Designing a minibinder against a DUF3788 family protein from Chloroflexota

Target sequence: MGQPCFFGDKCQMIWVDDFWYSVSGGDSVSEFGCTLKEGFSMAISYFTDKSMQPVAREIESVLGSAFPLWESLVGYLAENYQMDRDLSYGGKNYGWNLWYRKSGKALVSLYPQSGSFVAQVVLGKEQVEKALALELGAKVGGMLRDTPQLHDGKWLFIPVTTEEEVRDVEQLLLLKRRPLKTKPGK

Starting binder sequence: MKFVFELKNEKEAYRLMYLLTKEFPDPDSIQIFVDDNIVIVYLADEFEDTILEFKDGKLEVYKR

In silico complex, binder last:
């Protein structure tokens, strides 16, 4: 089974699901896109129906054994970052996801999946260079190296199924935004 | 800042998405969702005075 290509379909808009949209001459990329896209029409999120926003109980149920990992990352974000968050529908290729942002600038998006979740992290060129110096686990480190470098960065869609991968995501977030400093009260 | 565009078809939606990514190259400052012929755009607050218009395959960007 081929995996869906999560890469380049939003901010790298000329590449969606293994095909290019070309605006030169105004046309034929849609034709190629339909052909290439046919085998990869699965959304990133488990929750694909825009009319049926999932409730917390449904997300927990789908995550299953990954729910403690999801809660760990959500808790980390709440404790260390002052972010707006919304459960948002990202269109048919993405589905419902938990979107973290501050002043409209994105930090991370979390997509529930059956028995796992995907953390979407976008790293600019300098952040990628710093990330390559980190001691990341084999999966996330491999994704960092293997993800194509686009003009606006590397778009990482990280499947999270282990505590190591949660910590790897947290390290990448440090490169994007400095966490709040909290000191013990006196 | 949220914008919603209802376009003729999905081809026009992806053309708009392409033009927006060229106009706003910082990926964290713009979030674009395409749902069939509908494009939803979120811009960072630094662009709160921005007006986006898309007509005849062309994107126009103004400040209020």
């Amino acid at each position: 089974m081929g995996q869906p290509c999560f890469f380049g379909d939003k901010c790298q808009m000329i590449w969606v699901d293994d095909f290019w949209y070309s605006v030169s001459g105004g046309d034929s990329v849609s034709e190629f896109g339909c052909t290439l896209k046919e085998g990869f029409s699965m959304a990133i999120s488990y929750f694909t129906d825009k009319s049926m926003q999932p409730v917390a109980r449904e997300i927990e149920s789908v995550l299953g054994s990954a729910f403690p990992l999801w809660e760990s990352l959500v808790g980390y974000l709440a404790e260390n970052y002052q972010m707006d968050r919304d459960l948002s529908y990202g269109g048919k290729n993405y589905g419902w996801n938990l979107w973290y942002r501050k002043s409209g600038k994105a930090l991370v998006s979390l997509y529930p999946q059956s028995g796992s979740f995907v953390a979407q992290v976008v790293l600019g060129k300098e952040q990628v260079e710093k990330a390559l110096a980190l001691e990341l686990g084999a999966k996330v480190g491999g994704m960092l190296r293997d993800t194509p470098q686009l003009h606006d960065g590397k778009w990482l869609f990280i499947p999270v199924t282990t505590e190591e991968e949660v910590r790897d995501v947290e390290q990448l977030l440090l490169l994007k935004r400095r966490p709040l400093k909290t000191k013990p009260g006196k | 800042m949220k914008f919603v565009f209802e376009l003729k078809n999905e081809k026009e939606a992806y053309r708009l998405m392409y033009l927006l990514t060229k106009e706003f190259p910082d990926p964290d400052s713009i979030q674009i969702f395409v749902d069939d012929n509908i494009v939803i755009v979120y811009l960072a607050d630094e662009f709160e005075d921005t007006i986006l218009e898309f007509k005849d395959g062309k994107l126009e960007v103004y400040k209020r």

All structures and binding effects described here are computed, and none has been measured.

Is the E46Q candidate predicted to bind the target better than its parent, the starting design? No, it is a step backward. The substitution removes a negative charge from a binder loop, but neither version can be placed reliably on the target, so contacts cannot explain the loss.

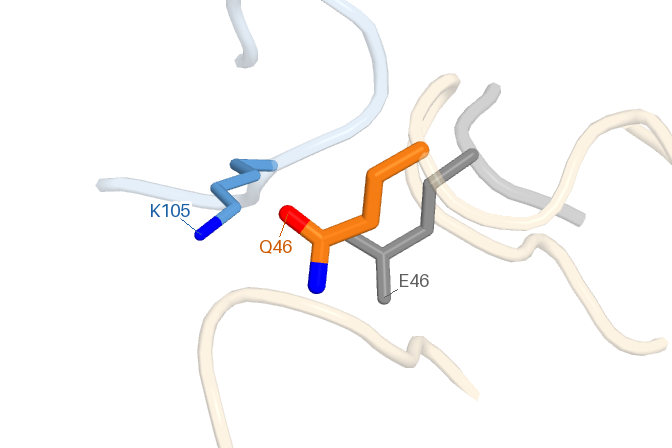
The E46Q site with target Lys105, showing the old side chain in gray, the new one in orange and the target in blue. Only one of the repeated predictions is pictured each time, with dashes for its possible hydrogen bonds; the description keeps to bonds found in a majority of the models.

Does F33Y improve or worsen predicted binding? It improves it. With Phe33 in its second strand, the binder has no settled position. Tyr33 lies against target Gly90 and Trp99 and forms a hydrogen bond with Trp99. Tyrosine keeps the flat ring and adds a hydroxyl, which probably helps fix the strand in place. This candidate becomes the parent.

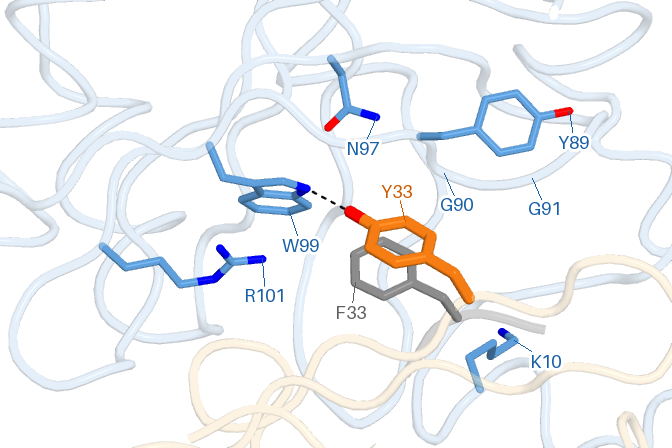
F33Y with nearby target residues, including Gly90, Asn97 and Trp99.

True or false: M17F and Y33L together are predicted to weaken binding. True, it becomes weaker, and the binder's placement is uncertain again. In the parent, Met17 of the first helix only grazes target Met13, while Tyr33 engages Gly90 and Trp99. Leucine has neither ring nor hydroxyl, making Y33L the likelier cause, though the paired substitutions cannot be separated here.

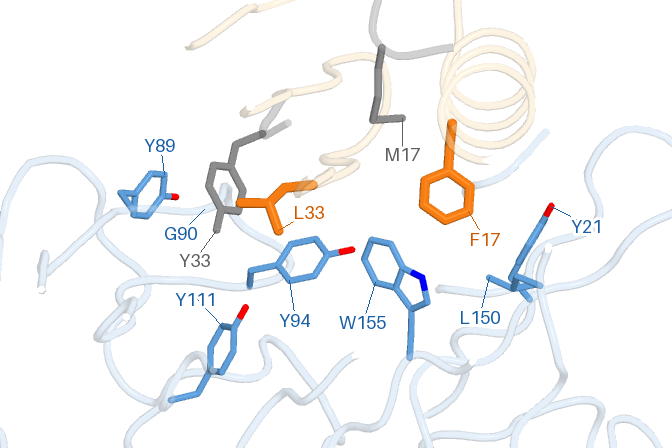
Y33L and M17F with target residues including Gly90, Tyr94, Leu150 and Trp155.

How does predicted affinity change with P27N? It falls. The parent's loop residue Pro27 rests against target Val122, Asp152 and Trp155, whereas the Asn27 candidate finds no dependable binding position. A flexible, polar residue may be a poor replacement for a rigid, nonpolar ring on this largely hydrophobic patch.

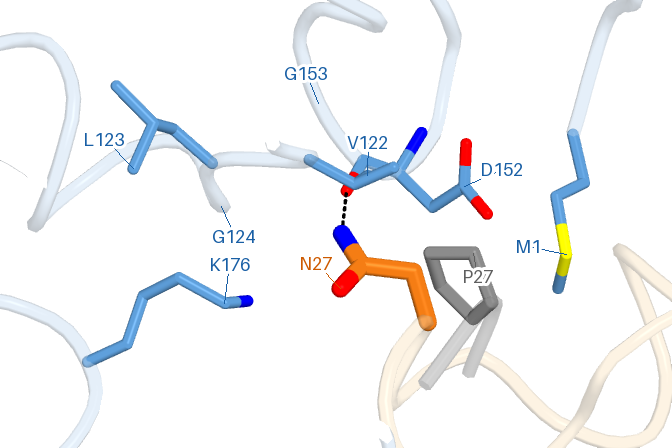
P27N with target residues including Val122, Leu123, Gly124 and Asp152.

How do K11R, M17F and I30L together alter the modelled interaction? It is greatly enhanced. The binder shifts on the target, and Phe17 now nestles against target Pro4, Leu150 and Trp155, where Met17 had only brushed Met13. Leu30, in the second strand, lightly touches target Asp152 and Trp155, while Ile30 had no lasting contact. Helix position 11 stays peripheral, trading a faint contact with target Trp15 for one with Phe19.

Along the same helix, binder Tyr18 and Lys22 gain contact with target His151, and Thr21 with Asp152. Binder Pro27 leaves target Asp152, and binder Asp35 loses a salt bridge to target Lys50. An aromatic ring on a hydrophobic patch is a plausible source of the gain, but no substitution is tested alone, and M17F was also part of an earlier losing pair. All three carry forward in the new parent.

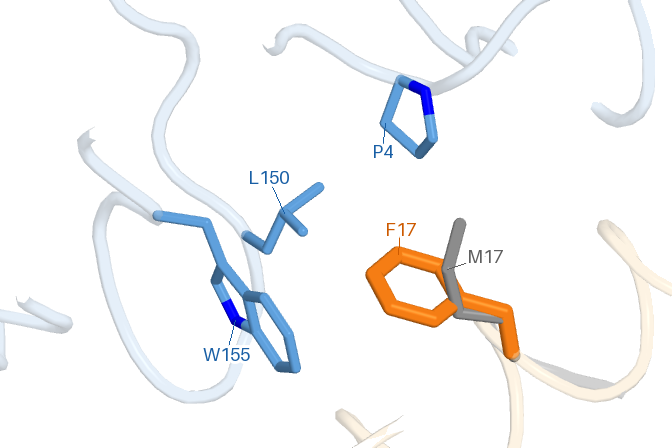
M17F with target Pro4, Leu150 and Trp155, the old binder laid onto the new pose.

Is the D28T candidate predicted to be a poorer binder than the parent? Yes, a far poorer one. Asp28, in a binder loop, lies against target Lys105 and forms salt bridges with Lys176 and Arg177. Thr28 keeps only the backbone hydrogen bond to target Ala106. Binder Tyr18 and Thr21 pick up target Leu150, and Thr21 exchanges its contact with Asp152 for a hydrogen bond to His151. The loss suggests that this positively charged corner needs a negative partner.

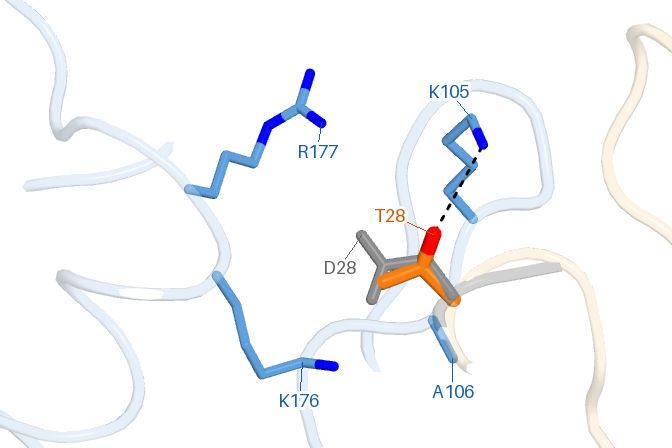
D28T with target Lys105, Ala106, Lys176 and Arg177.

Is the candidate with R11Y, D26F and Y33E a predicted improvement over the parent? No, it is a large step backward, with no trustworthy placement on the target. The parent's Arg11 only skims target Phe19, but its loop residue Asp26 forms a salt bridge with Lys105. Its Tyr33 lies against target Gly90, Tyr94 and Trp99, with hydrogen bonds to Asn97 and Trp99. Removing the salt bridge and putting a charge in place of that ring could both hurt, and their shares are unknown.

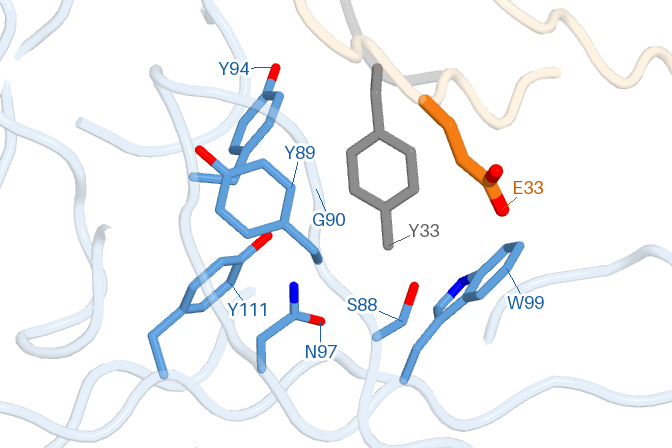
Y33E with target residues including Gly90, Tyr94, Asn97 and Trp99.

Do E10Q, F17L and D45L together improve or worsen predicted binding? They worsen it. Phe17 reaches target Pro4, Leu150 and Trp155, but the smaller Leu17 keeps only Trp155. Helix position 10 merely brushes the target's N-terminus either way, and loop residue Leu45 retains Asp45's contact and backbone hydrogen bond with target Ser103. New hydrogen bonds from binder Tyr18 to target His151 and binder Gln31 to target Ser109 do not compensate. Reduced hydrophobic contact at position 17 is the most apparent explanation, though it is not isolated.

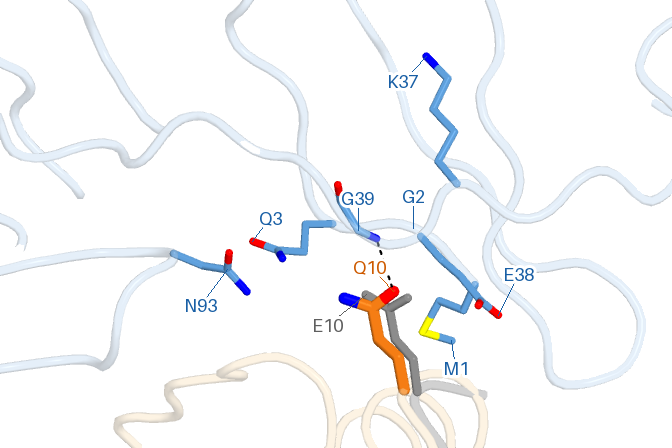
E10Q with target residues including Met1, Gly2 and Gln3.

True or false: I32Y is predicted to weaken binding. True, it becomes much weaker. Ile32, in the binder's second strand, sits against target Trp155, and with tyrosine there the complex no longer takes a well-defined form. The larger, polar-tipped ring may not fit the space that isoleucine fills.

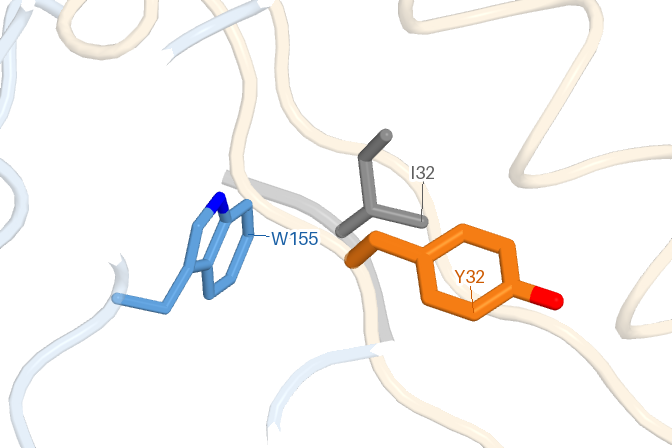
I32Y beside target Trp155.

What happens to predicted affinity with K55E and E60K? It rises. These positions, in the binder's fourth and fifth strands, make no persistent target contact before or after the charge swap. Elsewhere, binder Gln31 gains a hydrogen bond to target Ser109, and binder Asp35 settles against target Lys92. The effect is presumably indirect, and the contacts do not show how it arises. Both substitutions are kept in the new parent.

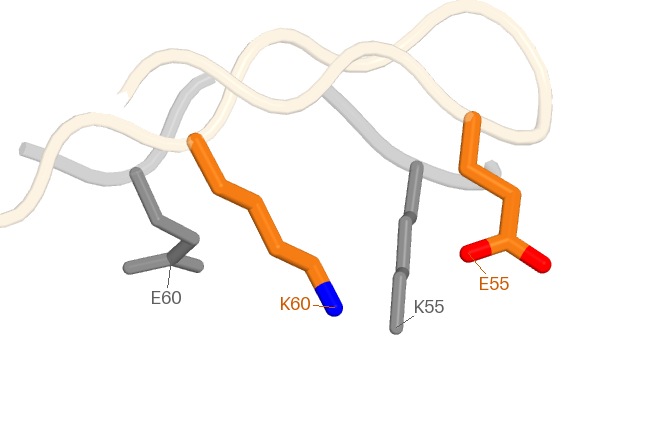
K55E and E60K, with no target residue close enough to be drawn.

How does F47Y alter the modelled interaction? It is diminished. Neither ring at this binder loop position stays in touch with the target, yet binder Asp35 loses its contact with target Lys92. The added hydroxyl might disturb the binder's own structure, but the contacts leave the cause open.

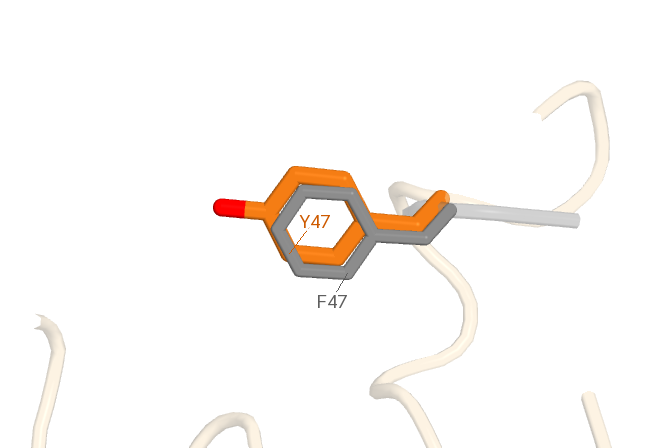
F47Y, with no target residue near enough to be shown.

Is the candidate with D26A and D28A predicted to be a poorer binder than the parent? Yes, much poorer, and where it sits becomes unclear. In this parent, Asp26 only grazes target Lys105 and Asp152, while Asp28 contacts Lys105, shares a backbone hydrogen bond with Ala106 and forms a salt bridge with Lys176. The alanines strip both negative charges from the loop. Given the D28T result, losing Asp28 may be enough to explain the drop, so the role of Asp26 remains uncertain.

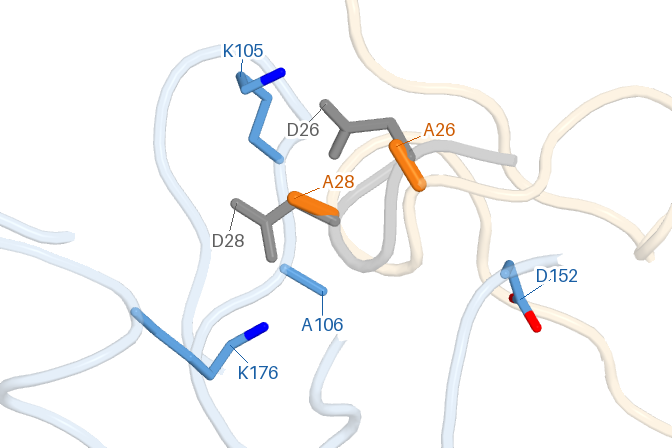
D28A and D26A with target Lys105, Ala106, Asp152 and Lys176, the candidate laid onto the parent's pose.

Is the R11N candidate a predicted improvement over the parent? No, it is about on par. Arg11 in the binder's helix has no lasting target contact here, while Asn11 rests against target Trp20. That new contact at the edge of the interface apparently adds little, and the parent stays.

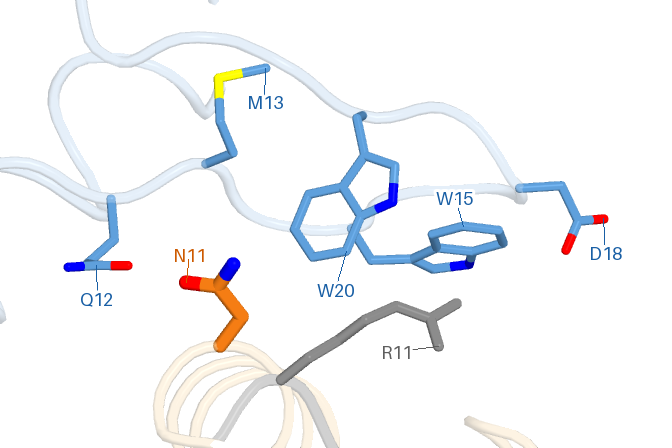
R11N with target residues including Met13, Trp15 and Trp20.

Does P25K improve or worsen predicted binding? It worsens it. Proline and lysine at this binder loop position both make only slight contact with target His151 and Asp152, so the contacts do not account for the result. Proline may help by stiffening the loop that carries Pro27 and Asp28.

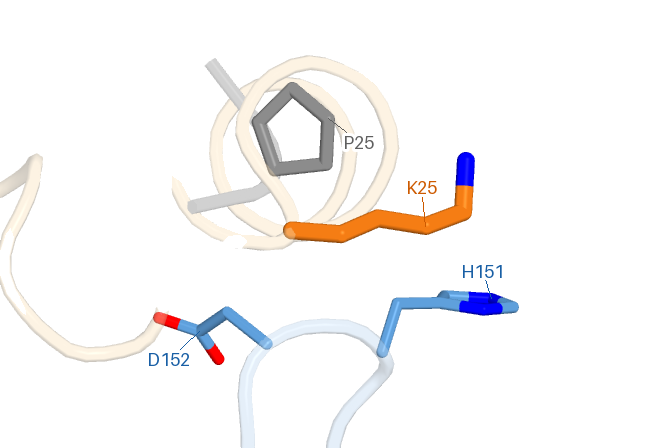
P25K with target His151 and Asp152.

True or false: E10D, K22Y and P27W together are predicted to weaken binding. True, it becomes weaker. Binder Pro27 fits against target Val122, Leu123 and Gly124. Trp27 keeps Val122 but otherwise turns to Leu150, His151, Gly153 and Trp155. In the helix, Tyr22 contacts target His151 as Lys22 did, and Asp10 loses Glu10's faint touch on target Phe40.

Binder Thr21 trades target Asp152 for a hydrogen bond to His151, binder Ala44 gains target Gly104, and binder Gln31 loses its hydrogen bond to target Gln120. The bulky tryptophan may unsettle its neighbors despite reaching more of the target, though the other substitutions could contribute.

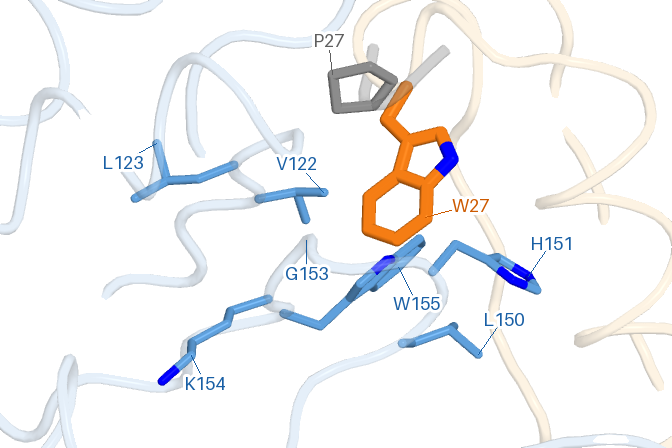
P27W with target residues including Val122, Leu123, Leu150, His151 and Trp155.

The best design overall carries K11R, M17F, I30L, F33Y, K55E and E60K. It is predicted to bind far better than the starting design, with a confidently modelled interface.

Final binder sequence: MKFVFELKNEREAYRLFYLLTKEFPDPDSLQIYVDDNIVIVYLADEFEDTILEFEDGKLKVYKR

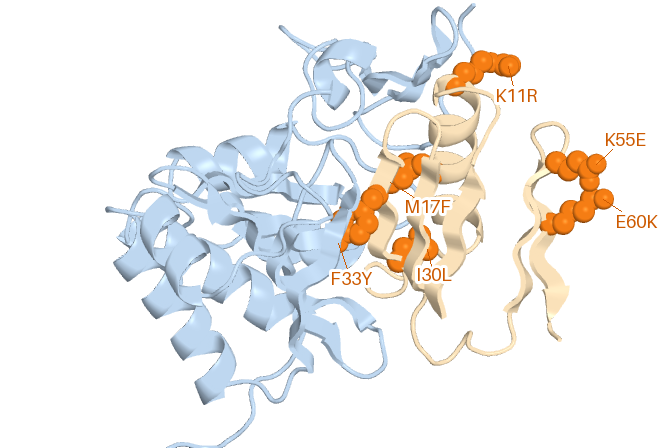
The final complex, with the target in pale blue, the binder in pale orange and side chains that differ from the start as orange spheres.

For this target, the predictions favor hydrophobic side chains around its Leu150 and Trp155: an aromatic ring at binder position 17 and aliphatic residues such as Leu30 and Ile32. Binder Tyr18, Thr21 and Lys22 cover the adjoining His151 and Asp152. In the binder's loop, they favor prolines at 25 and 27, the latter against target Val122 to Gly124, and a negative charge at 28 facing target Lys105 and Lys176.

At binder position 33 they favor tyrosine, which in the final model lies against target Gly90 and Tyr94 and hydrogen bonds to Ser88 and Asn97. Further support comes from binder Gln31 bonding to target Ser109 and Gln120, Tyr42 against target Trp99, Asp35 and Asp36 at target Lys92, and the backbone of Asp45 at target Ser103.

The predictions argue most clearly against neutralizing binder Asp28, putting tyrosine at 32 or replacing either loop proline. Candidates that replace Tyr33 or shrink Phe17 also fare worse, though always alongside other substitutions. Position 11 accepts arginine or asparagine about equally, while positions away from the target, such as 47 and the pair 55 and 60, can still shift predicted binding.